# Antibody Fv variants against the pyocin activator protein PrtN

Target, PrtN from Pseudomonadota: MSTPPDPTLAAALERELFARFGPLLGGDDLWGALGYPSMEAFRQALARNQLPVPVFPLPHRRGKFALVKDVAQWLAACRATATRPTPYSCLP

Starting Fv: VH: EVQLVQSGAEVKKPGESLKISCKGSGYDFTSSSIGWVRQMPGKGLEWMGMIQPGNSFTRYSPSFQGQVTISADKSITTAYLQWSSLKASDTAMYYCAREGIFLFFGIMAPWGQGTLVTVSS VL: DIVMTQTPLSSPVTLGQPASISCRSSQSLLDALGQTLLSWLQQRPGQPPRLLIYKVSNRASGVPDRFSGSGAGTDFTLKISRVEAEDVGVYYCMQRTLVPNTFGGGTKVEIK

Here is the predicted structure of the unmutated complex.
């Protein structure tokens, strides 16, 4: 069972990210928002199918992207899990 | 080493068009945003807007929306700032800077060396 | 737009003495995750801006430890513990919490 994201936090994160980046995160902003320490760490997680949100290419565009909405929801869910004492929250 | 190298100084007359450039090297150009900053003579810094070269998304400061065009050509790793009709009040130093390296760090670094644009009749 | 107000406008300092620069924002610089995206930039005469401090208090690579940043909410401070000749220039605070990025008006540090 996952902790539901705080809808107020998810909405606030989505607004803040959208205002700066539009509907998509890519490149360094993407792996940084997902908490990876480097592009290489992100690529390893992608190769192992371990990314926490859908990541996809776009036609005629270089690189991989995620929806701002998906990243915002995931961040809010991670924070909600971290604020609740449970032996199984957010552990690999 | 990450570098941003800007085009040389420009002397123009009011009403002329201008396109200045910022060439990135030493990193994957499409992985970071490029922002543009104006510094009028003897004045402070003003953020004009930015482009994400990977998807061509642009965001302008409200003060500059409709006044300039920001674009990029990823095949030559270059961002551009463009005016269709210059005014004398456009006389300034213009900087590009890499931004968005880390979403939650709020960084603008490195900066280009600047392009001086002088517009006089 | 977030207005960033710096004081003083000019800070003449004797070599080896401390300098302190204040930056106040018109609203909180906390983002939804509780981070404060406030940076300090140095612009030496004739040079482009250079990042000194990010996220309030983190020194950028190669920045001496005599530079320190502090603050929260709307009030922020850059301190130089012992001003050296190469510290002459204009210092700007910058926020990146809300679009558009906005800068303080600058503080000129000079040797008297």
């Amino acid at each position: 069972m996952s902790t539901p994201p705080d809808p107020t936090l998810a909405a606030a994160l989505e607004r803040e990210l959208f205002a700066r980046f539009g509907p998509l995160l890519g490149g360094d902003d993407l792996w940084g928002a997902l908490g990876y320490p480097s592009m290489e760490a992100f690529r390893q997680a992608l190769a192992r199918n371990q990314l926490p949100v859908p990541v996809f290419p776009l036609p005629h565009r270089r690189g991989k992207f995620a929806l701002v909405k998906d990243v915002a929801q995931w961040l809010a869910a991670c924070r909600a899990t971290a604020t609740r004492p449970t032996p199984y929250s957010c552990l690999p | 080493e990450v570098q941003l190298v800007q085009s040389g100084a420009e002397v123009k007359k009011p009403g002329e068009s201008l396109k200045i450039s910022c060439k990135g090297s030493g990193y994957d150009f499409t992985s970071s945003s490029i922002g543009w900053v104006r510094q009028m003579p003897g004045k402070g810094l003003e953020w004009m807007g930015m482009i994400q070269p990977g998807n061509s998304f642009t965001r302008y400061s409200p003060s500059f929306q409709g006044q300039v065009t920001i674009s990029a050509d990823k095949s030559i790793t270059t961002a551009y700032l463009q005016w269709s009709s210059l005014k004398a009040s456009d006389t300034a130093m213009y900087y590009c800077a890499r931004e968005g390296i880390f979403l939650f760090f709020g960084i603008m670094a490195p900066w280009g060396q600047g392009t001086l644009v002088t517009v006089s009749s | 737009d977030i207005v960033m107000t710096q004081t003083p406008l000019s800070s003449p300092v004797t070599l080896g003495q401390p300098a302190s620069i204040s930056c106040r924002s018109s609203q909180s610089l906390l983002d939804a995750l509780g981070q404060t995206l406030l940076s300090w930039l140095q612009q030496r005469p004739g040079q482009p801006p250079r990042l000194l401090i990010y996220k309030v208090s983190n020194r950028a690579s190669g920045v001496p430890d005599r530079f320190s940043g502090s603050g929260a909410g709307t009030d922020f401070t850059l301190k130089i513990s012992r001003v050296e000749a190469e510290d002459v220039g204009v210092y700007y605070c910058m926020q990146r919490t809300l679009v558009p990025n906005t800068f303080g008006g600058g503080t000129k540090v000079e040797i008297k």

The site on PrtN was mostly helical. Its hydrophobic residues included L13, L17, F21, W31 and A33, with the charged E16, R20, D28 and D29 among them and a loop carrying R61, R62 and F65 nearby.

All structures and binding outcomes here were computed, not measured. Antibody residues carry a VH or VL label, and unlabelled residues belong to the target. Numbering is sequential along each chain. Every round started from the running best and was compared with it, and only improvements were carried forward.

## CDR-H3, CDR-H2 and the surface around F21

In round 1, VH F102L + VH L103E was predicted to be severely damaging. VH F102 had rested against W31, and VH L103 against L17, F21 and A33. The variant could not be placed reliably on the target. A carboxylate is costly to bury among nonpolar groups, which may explain the result, although losing the aromatic ring could also have mattered.

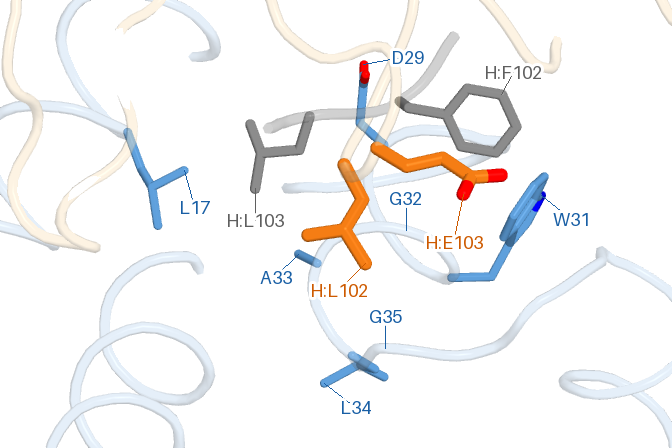
VH F102L + VH L103E overlaid on the earlier pose near L17, W31 and A33, with old side chains gray, new ones orange and target residues blue. Dashes in these pictures mark polar contacts in a single prediction; a bond that most other predictions lack is treated as absent in the text.

Round 2 tried VH G54L + VH R59Y, which was expected to hurt badly. VH G54 had only grazed R61, R62 and F65, whereas VH R59 had packed against A19 and hydrogen-bonded to the backbone of F18 and A19. No dependable pose emerged. Tyrosine probably could not reproduce the way arginine donates hydrogen bonds to neighbouring carbonyls.

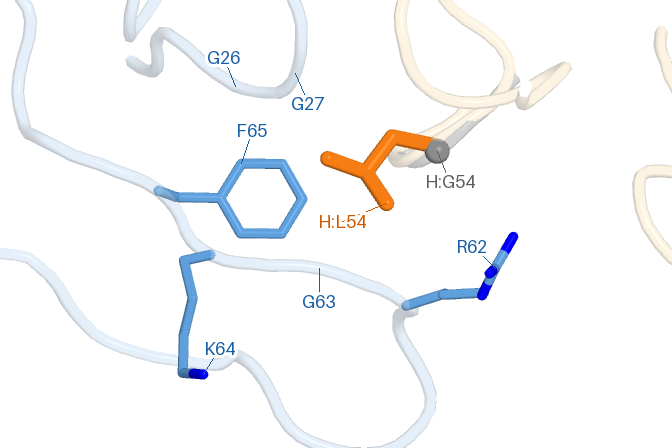
VH G54L overlaid on the earlier pose beside G27, R62 and F65.

## The light-chain contacts and CDR-H2

VH F57Y + VL A32S + VL V99S, in round 3, was predicted to be strongly deleterious. VH F57 had lain against F21 and G22, VL A32 against A12 and L13, and VL V99 against R20. Each change put a hydroxyl into a packing contact, plausibly at a desolvation cost, but the new complex was too uncertain to check this.

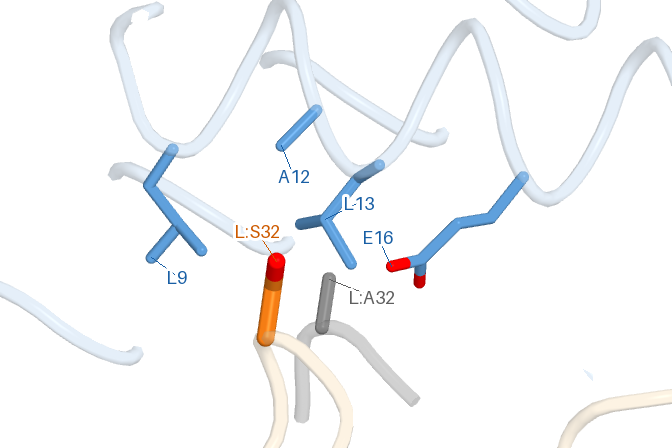
VL A32S beside L9, A12, L13 and E16.

Round 4 combined VH S31H + VH F57Y + VL A32Y and was predicted to be very damaging. VH S31 had shared a backbone hydrogen bond with D28, and the backbone of VL A32 had bonded to E16 and R79. Tyrosine may have been too large for that close light-chain approach. Without a trustworthy pose, however, the other changes remained suspects.

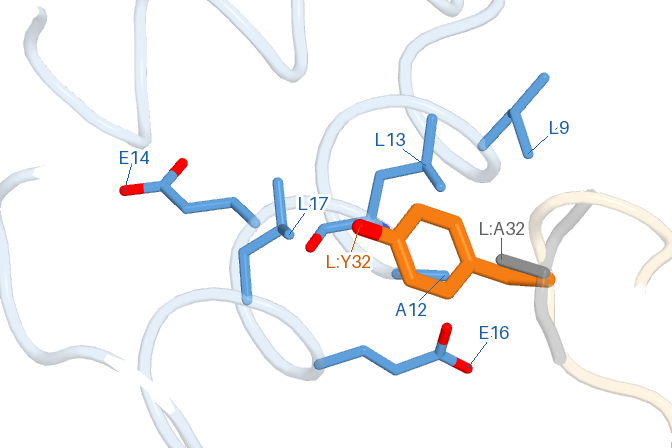
VL A32Y superimposed on the earlier pose near A12, L13 and E16.

In round 5, VH R59W + VH L103H was expected to hurt greatly. It removed both the arginine that held the backbone of F18 and A19 and the leucine that covered L17, F21 and A33. The modelling gave no convincing arrangement for the replacements, so either loss could have been responsible.

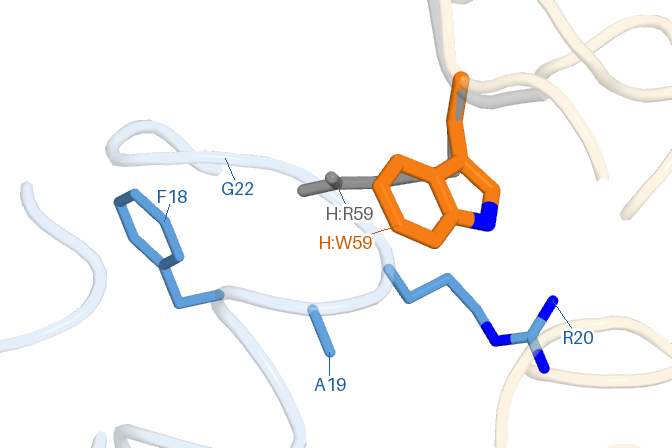
VH R59W overlaid on the earlier pose beside F18, A19 and R20.

## CDR-H3 beside D28 and D29

Round 6 introduced VH G54Y + VH G100K, a pair predicted to be neutral. VH Y54 packed against F65, which the glycine had only brushed, while VH K100 skimmed D28 without forming a salt bridge. Elsewhere, VH S31 gained packing with D28 and VH I101 with F21, but VH F104 lost A33. These shifts may have cancelled out, and the starting design remained the running best.

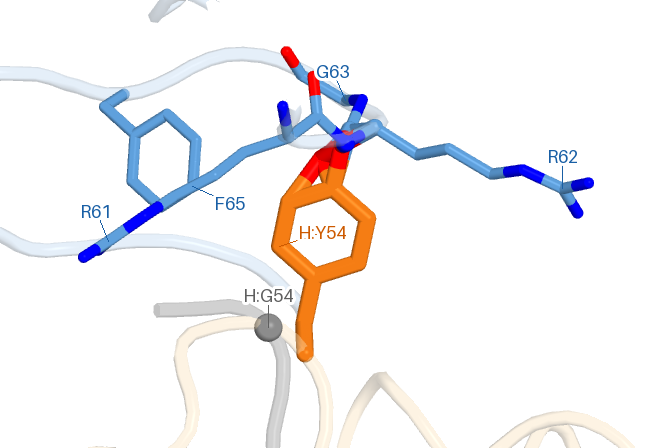
VH G54Y beside R61, R62 and F65.

For round 7, VH M50E + VH G100N was predicted to be deleterious. VH M50 had made only glancing contact with R20, as had VH G100 with D28 and D29. The variant had no reliable placement, and those faint starting contacts did not explain the decline.

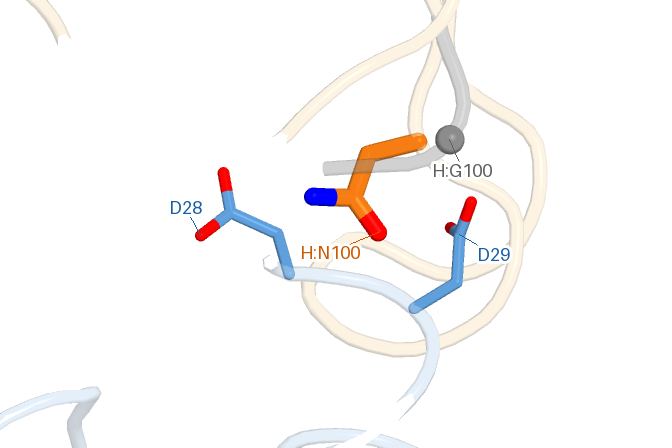
VH G100N superimposed on the earlier pose near D28 and D29.

Round 8, VH I101N + VL A32Y, was expected to hurt. VH I101 had hardly reached D28 and D29, whereas VL A32 had fitted against A12 and L13. The new contacts could not be assigned. As in round 4, crowding by the tyrosine was plausible but was not tested alone.

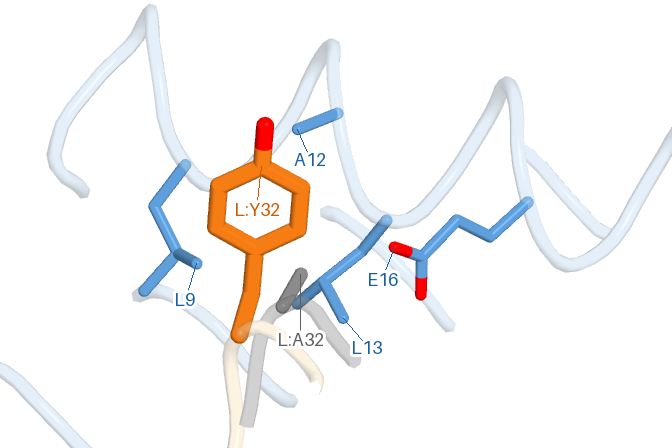
VL A32Y beside L9, A12, L13 and E16.

In round 9, VH I101F + VH F104P was predicted to be beneficial and became the running best. Where the isoleucine had scarcely touched the target, VH F101 packed against R20 and F21, and its backbone hydrogen-bonded to D29. VH F102 also gained packing with L17, D29 and G32. In exchange, VH P104 had no steady contact in place of the old one with A33, VH L103 also left A33, and VH E99 lost its salt bridge to R20. The larger ring and the conformationally restricted proline may together have reseated the loop.

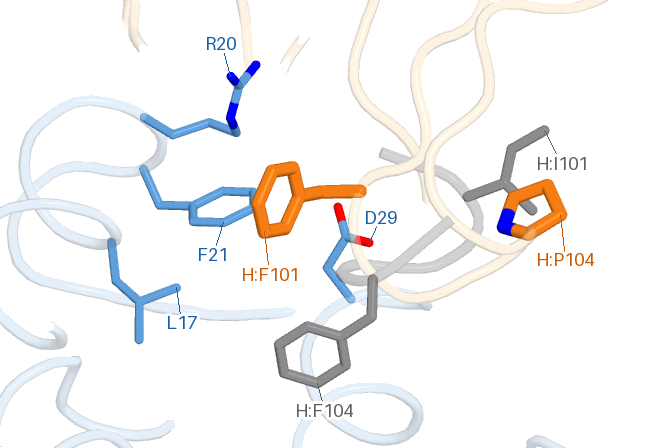
VH I101F + VH F104P near L17, R20, F21 and D29, with the old binder overlaid on the new pose.

## CDR-L3 and the heavy-chain loops around R20

Round 10 paired VH R59V + VL V99D and was predicted to be damaging. VL D99 replaced packing against A19 and R20 with a salt bridge to R20. The short VH V59, however, lost the backbone bonds to F18 and A19, and VH N55 came away from F65. The new ion pair apparently could not compensate, even with added contacts from VH S31 to D28 and VH M50 to R20.

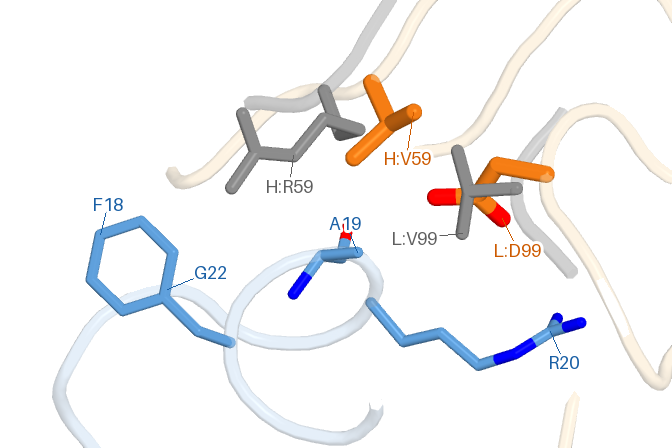
VH R59V + VL V99D beside F18, A19 and R20.

VH L103H + VL T97F, in round 11, was predicted to be tolerated, leaving the running best unchanged. VH L103 had by then packed against D28 and G32, with a backbone bond to D29, and the histidine lay against D28 and W31 instead. VL F97 reached E16, where the threonine had only grazed R20. Histidine may have been easier to accept than in round 5 because VH position 103 no longer faced L17 and F21, or because VH R59 was retained.

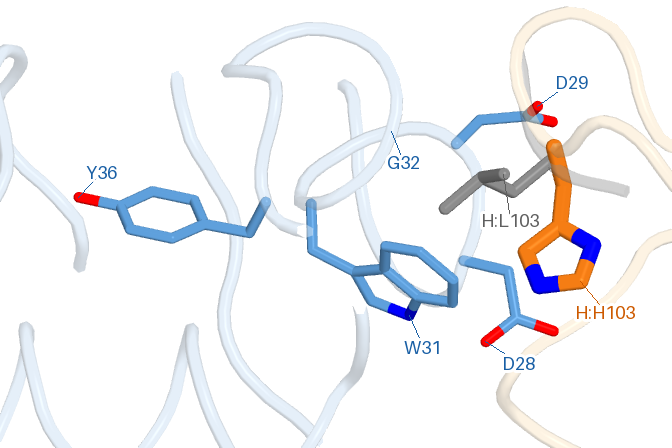
VH L103H near D28, D29, W31 and G32.

Round 12 tested VH F102H + VL R96W + VL N101Y, predicted to be highly deleterious. VH F102 had nestled against L17, D29, G32 and A33, while VL N101 and the backbone of VL R96 had hydrogen-bonded to R20. No credible pose was found. A more polar ring on the hydrophobic patch and bulky aromatics crowding R20 were both possible causes.

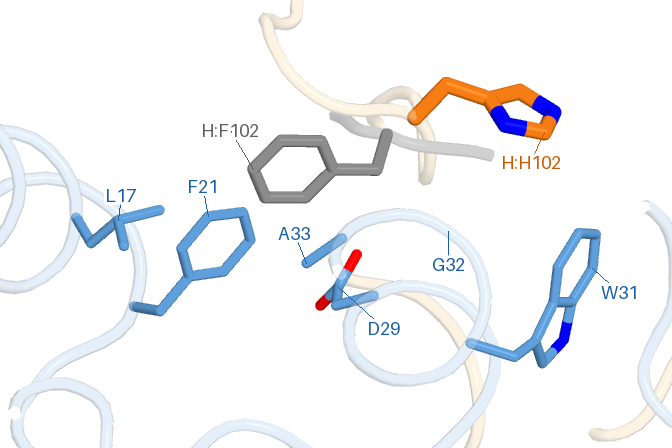
VH F102H among L17, F21, D29, G32 and A33.

## The heavy-chain loops from F21 to the R62 loop

In round 13, VH D28G + VH S31I was expected to hurt. VH I31 kept the backbone bond to target D28 and added packing with G27, D28, W31 and M39. Meanwhile, glycine abolished the salt bridge from VH D28 to R62. That loss may have outweighed the packing, or the branched isoleucine may itself have fitted poorly.

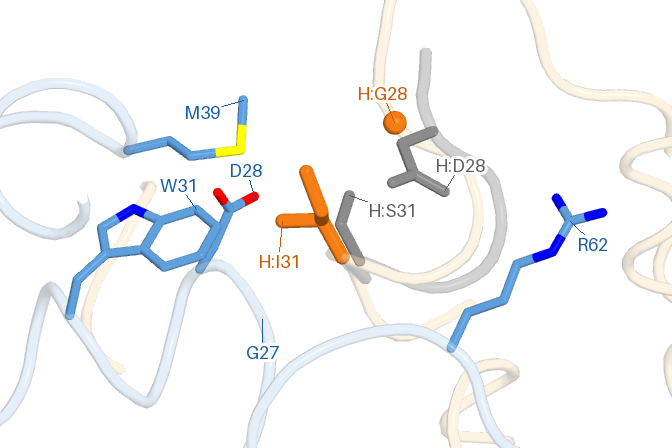
VH D28G + VH S31I near target D28, W31, M39 and R62.

Round 14 brought VH S32K + VH G54Q, which was predicted to be advantageous and became the running best. VH S32 had hydrogen-bonded to D28, and the lysine both packed against it and formed a salt bridge. VH Q54 reached beyond the glycine to bond with the backbone of G27 and R62 and lie against F65. VH S31 also gained a bond to D28 and VH F102 gained packing with F21, while VH L103 lost its bond to D29. Either new side chain could have contributed.

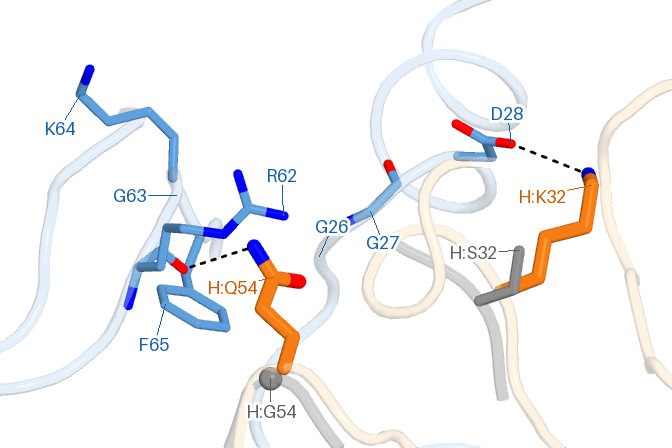
VH S32K + VH G54Q beside G27, D28, R62 and F65.

In round 15, VH Q52N + VH F101I + VL T97S was predicted to be severely deleterious. VH N52, a methylene shorter than glutamine, lost the hydrogen bond to the F21 backbone. VH I101 kept the phenylalanine's partners, and VL S97 stayed as marginal to R20 as the threonine had been. VH N55 also lost F65, and VH K74 approached the like-charged R61. The shortened amide was the clearest suspect, though isoleucine may have filled its space less well.

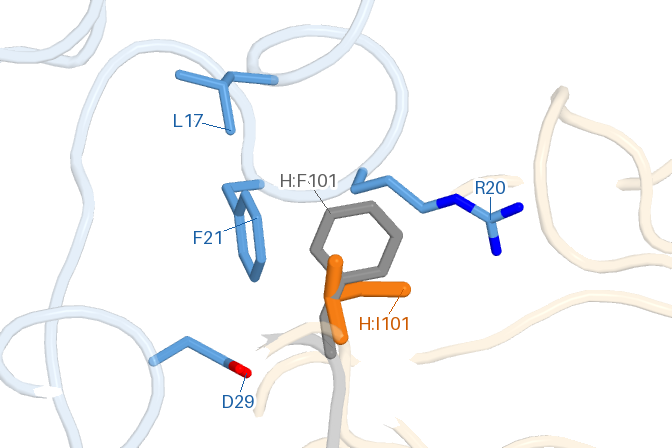
VH F101I beside L17, R20, F21 and D29.

Round 16, VH S31F + VL L33D, was predicted to be damaging. VH F31 spread over G27, W31, M39, R62 and G63, keeping the backbone bond to D28 but losing the serine's additional one. VL L33 had packed against L13 and L75, whereas the aspartate merely brushed L13. Placing a charge beside those leucines was a likely cost.

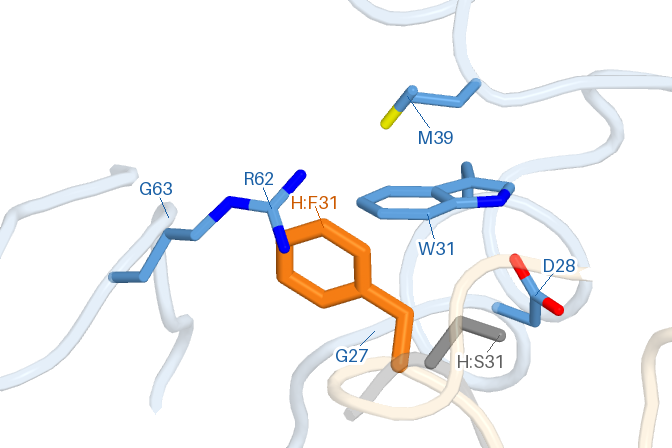
VH S31F near G27, D28, W31, M39 and R62.

In round 17, VH Q54G + VH L103G + VH F105K was expected to help and became the running best. Restoring VH G54 gave up the bonds to G27 and R62 and the packing with F65. VH G103 lost the leucine's contact with W31, and VH position 105 had no steady contact before or after. VH M50 gained packing with R20 and VH F101 with D29, while VL R96 lost its like-charge approach to R20. CDR-H3 may have settled more comfortably, but the contacts at the changed positions did not explain the gain.

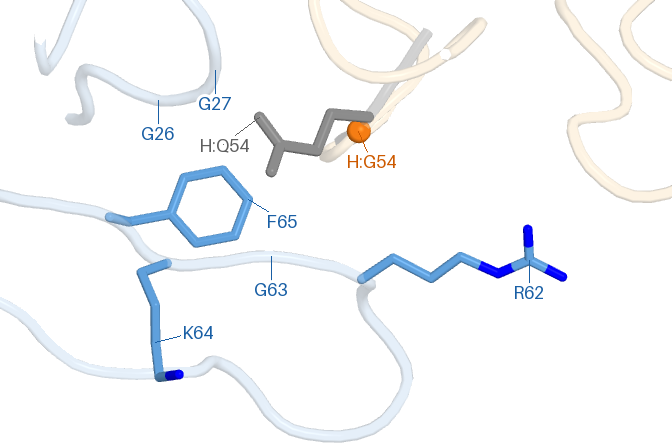
VH Q54G beside G27, R62 and F65.

## The interface as a whole

The best design overall came from round 17: VH: EVQLVQSGAEVKKPGESLKISCKGSGYDFTSKSIGWVRQMPGKGLEWMGMIQPGNSFTRYSPSFQGQVTISADKSITTAYLQWSSLKASDTAMYYCAREGFFGPKGIMAPWGQGTLVTVSS VL: DIVMTQTPLSSPVTLGQPASISCRSSQSLLDALGQTLLSWLQQRPGQPPRLLIYKVSNRASGVPDRFSGSGAGTDFTLKISRVEAEDVGVYYCMQRTLVPNTFGGGTKVEIK

It differed from the start by VH S32K + VH I101F + VH L103G + VH F104P + VH F105K, a set predicted to be highly advantageous, and its interface was modelled with confidence.

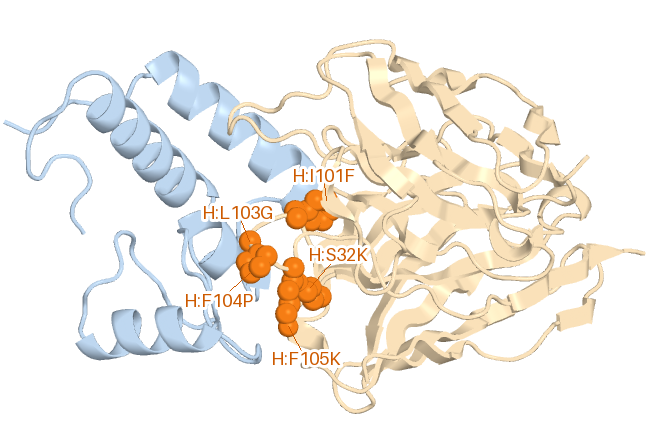
The final complex, with the target pale blue, the binder pale orange and side chains that differ from the start shown as orange spheres.

Because changes always came in groups, preferences at single positions are inferences. The predictions favored an aromatic centre, with VH F101 against R20 and F21, VH F102 over L17, F21, G32 and A33, and both backbones bonded to D29. Around it, they favored long polar side chains: VH K32 pairing with D28, and VH Q52 and VH R59 reaching the target backbone. Nonpolar packing came from VH F57, a small VL A32, VL L33 and VL V99, while VL N101 and the VL R96 backbone held R20.

VH positions 54 and 103 were more permissive, and both ended as glycine, with VH P104 finally resting against W31. The predictions disfavored combinations that replaced VH R59 or VH F102, shortened VH Q52, or put polar or bulky groups against A12 and L13. Large hydrophobic residues at VH position 31 added contacts, yet both variants carrying them were predicted to be worse, so extra packing there was no substitute for the contacts given up elsewhere.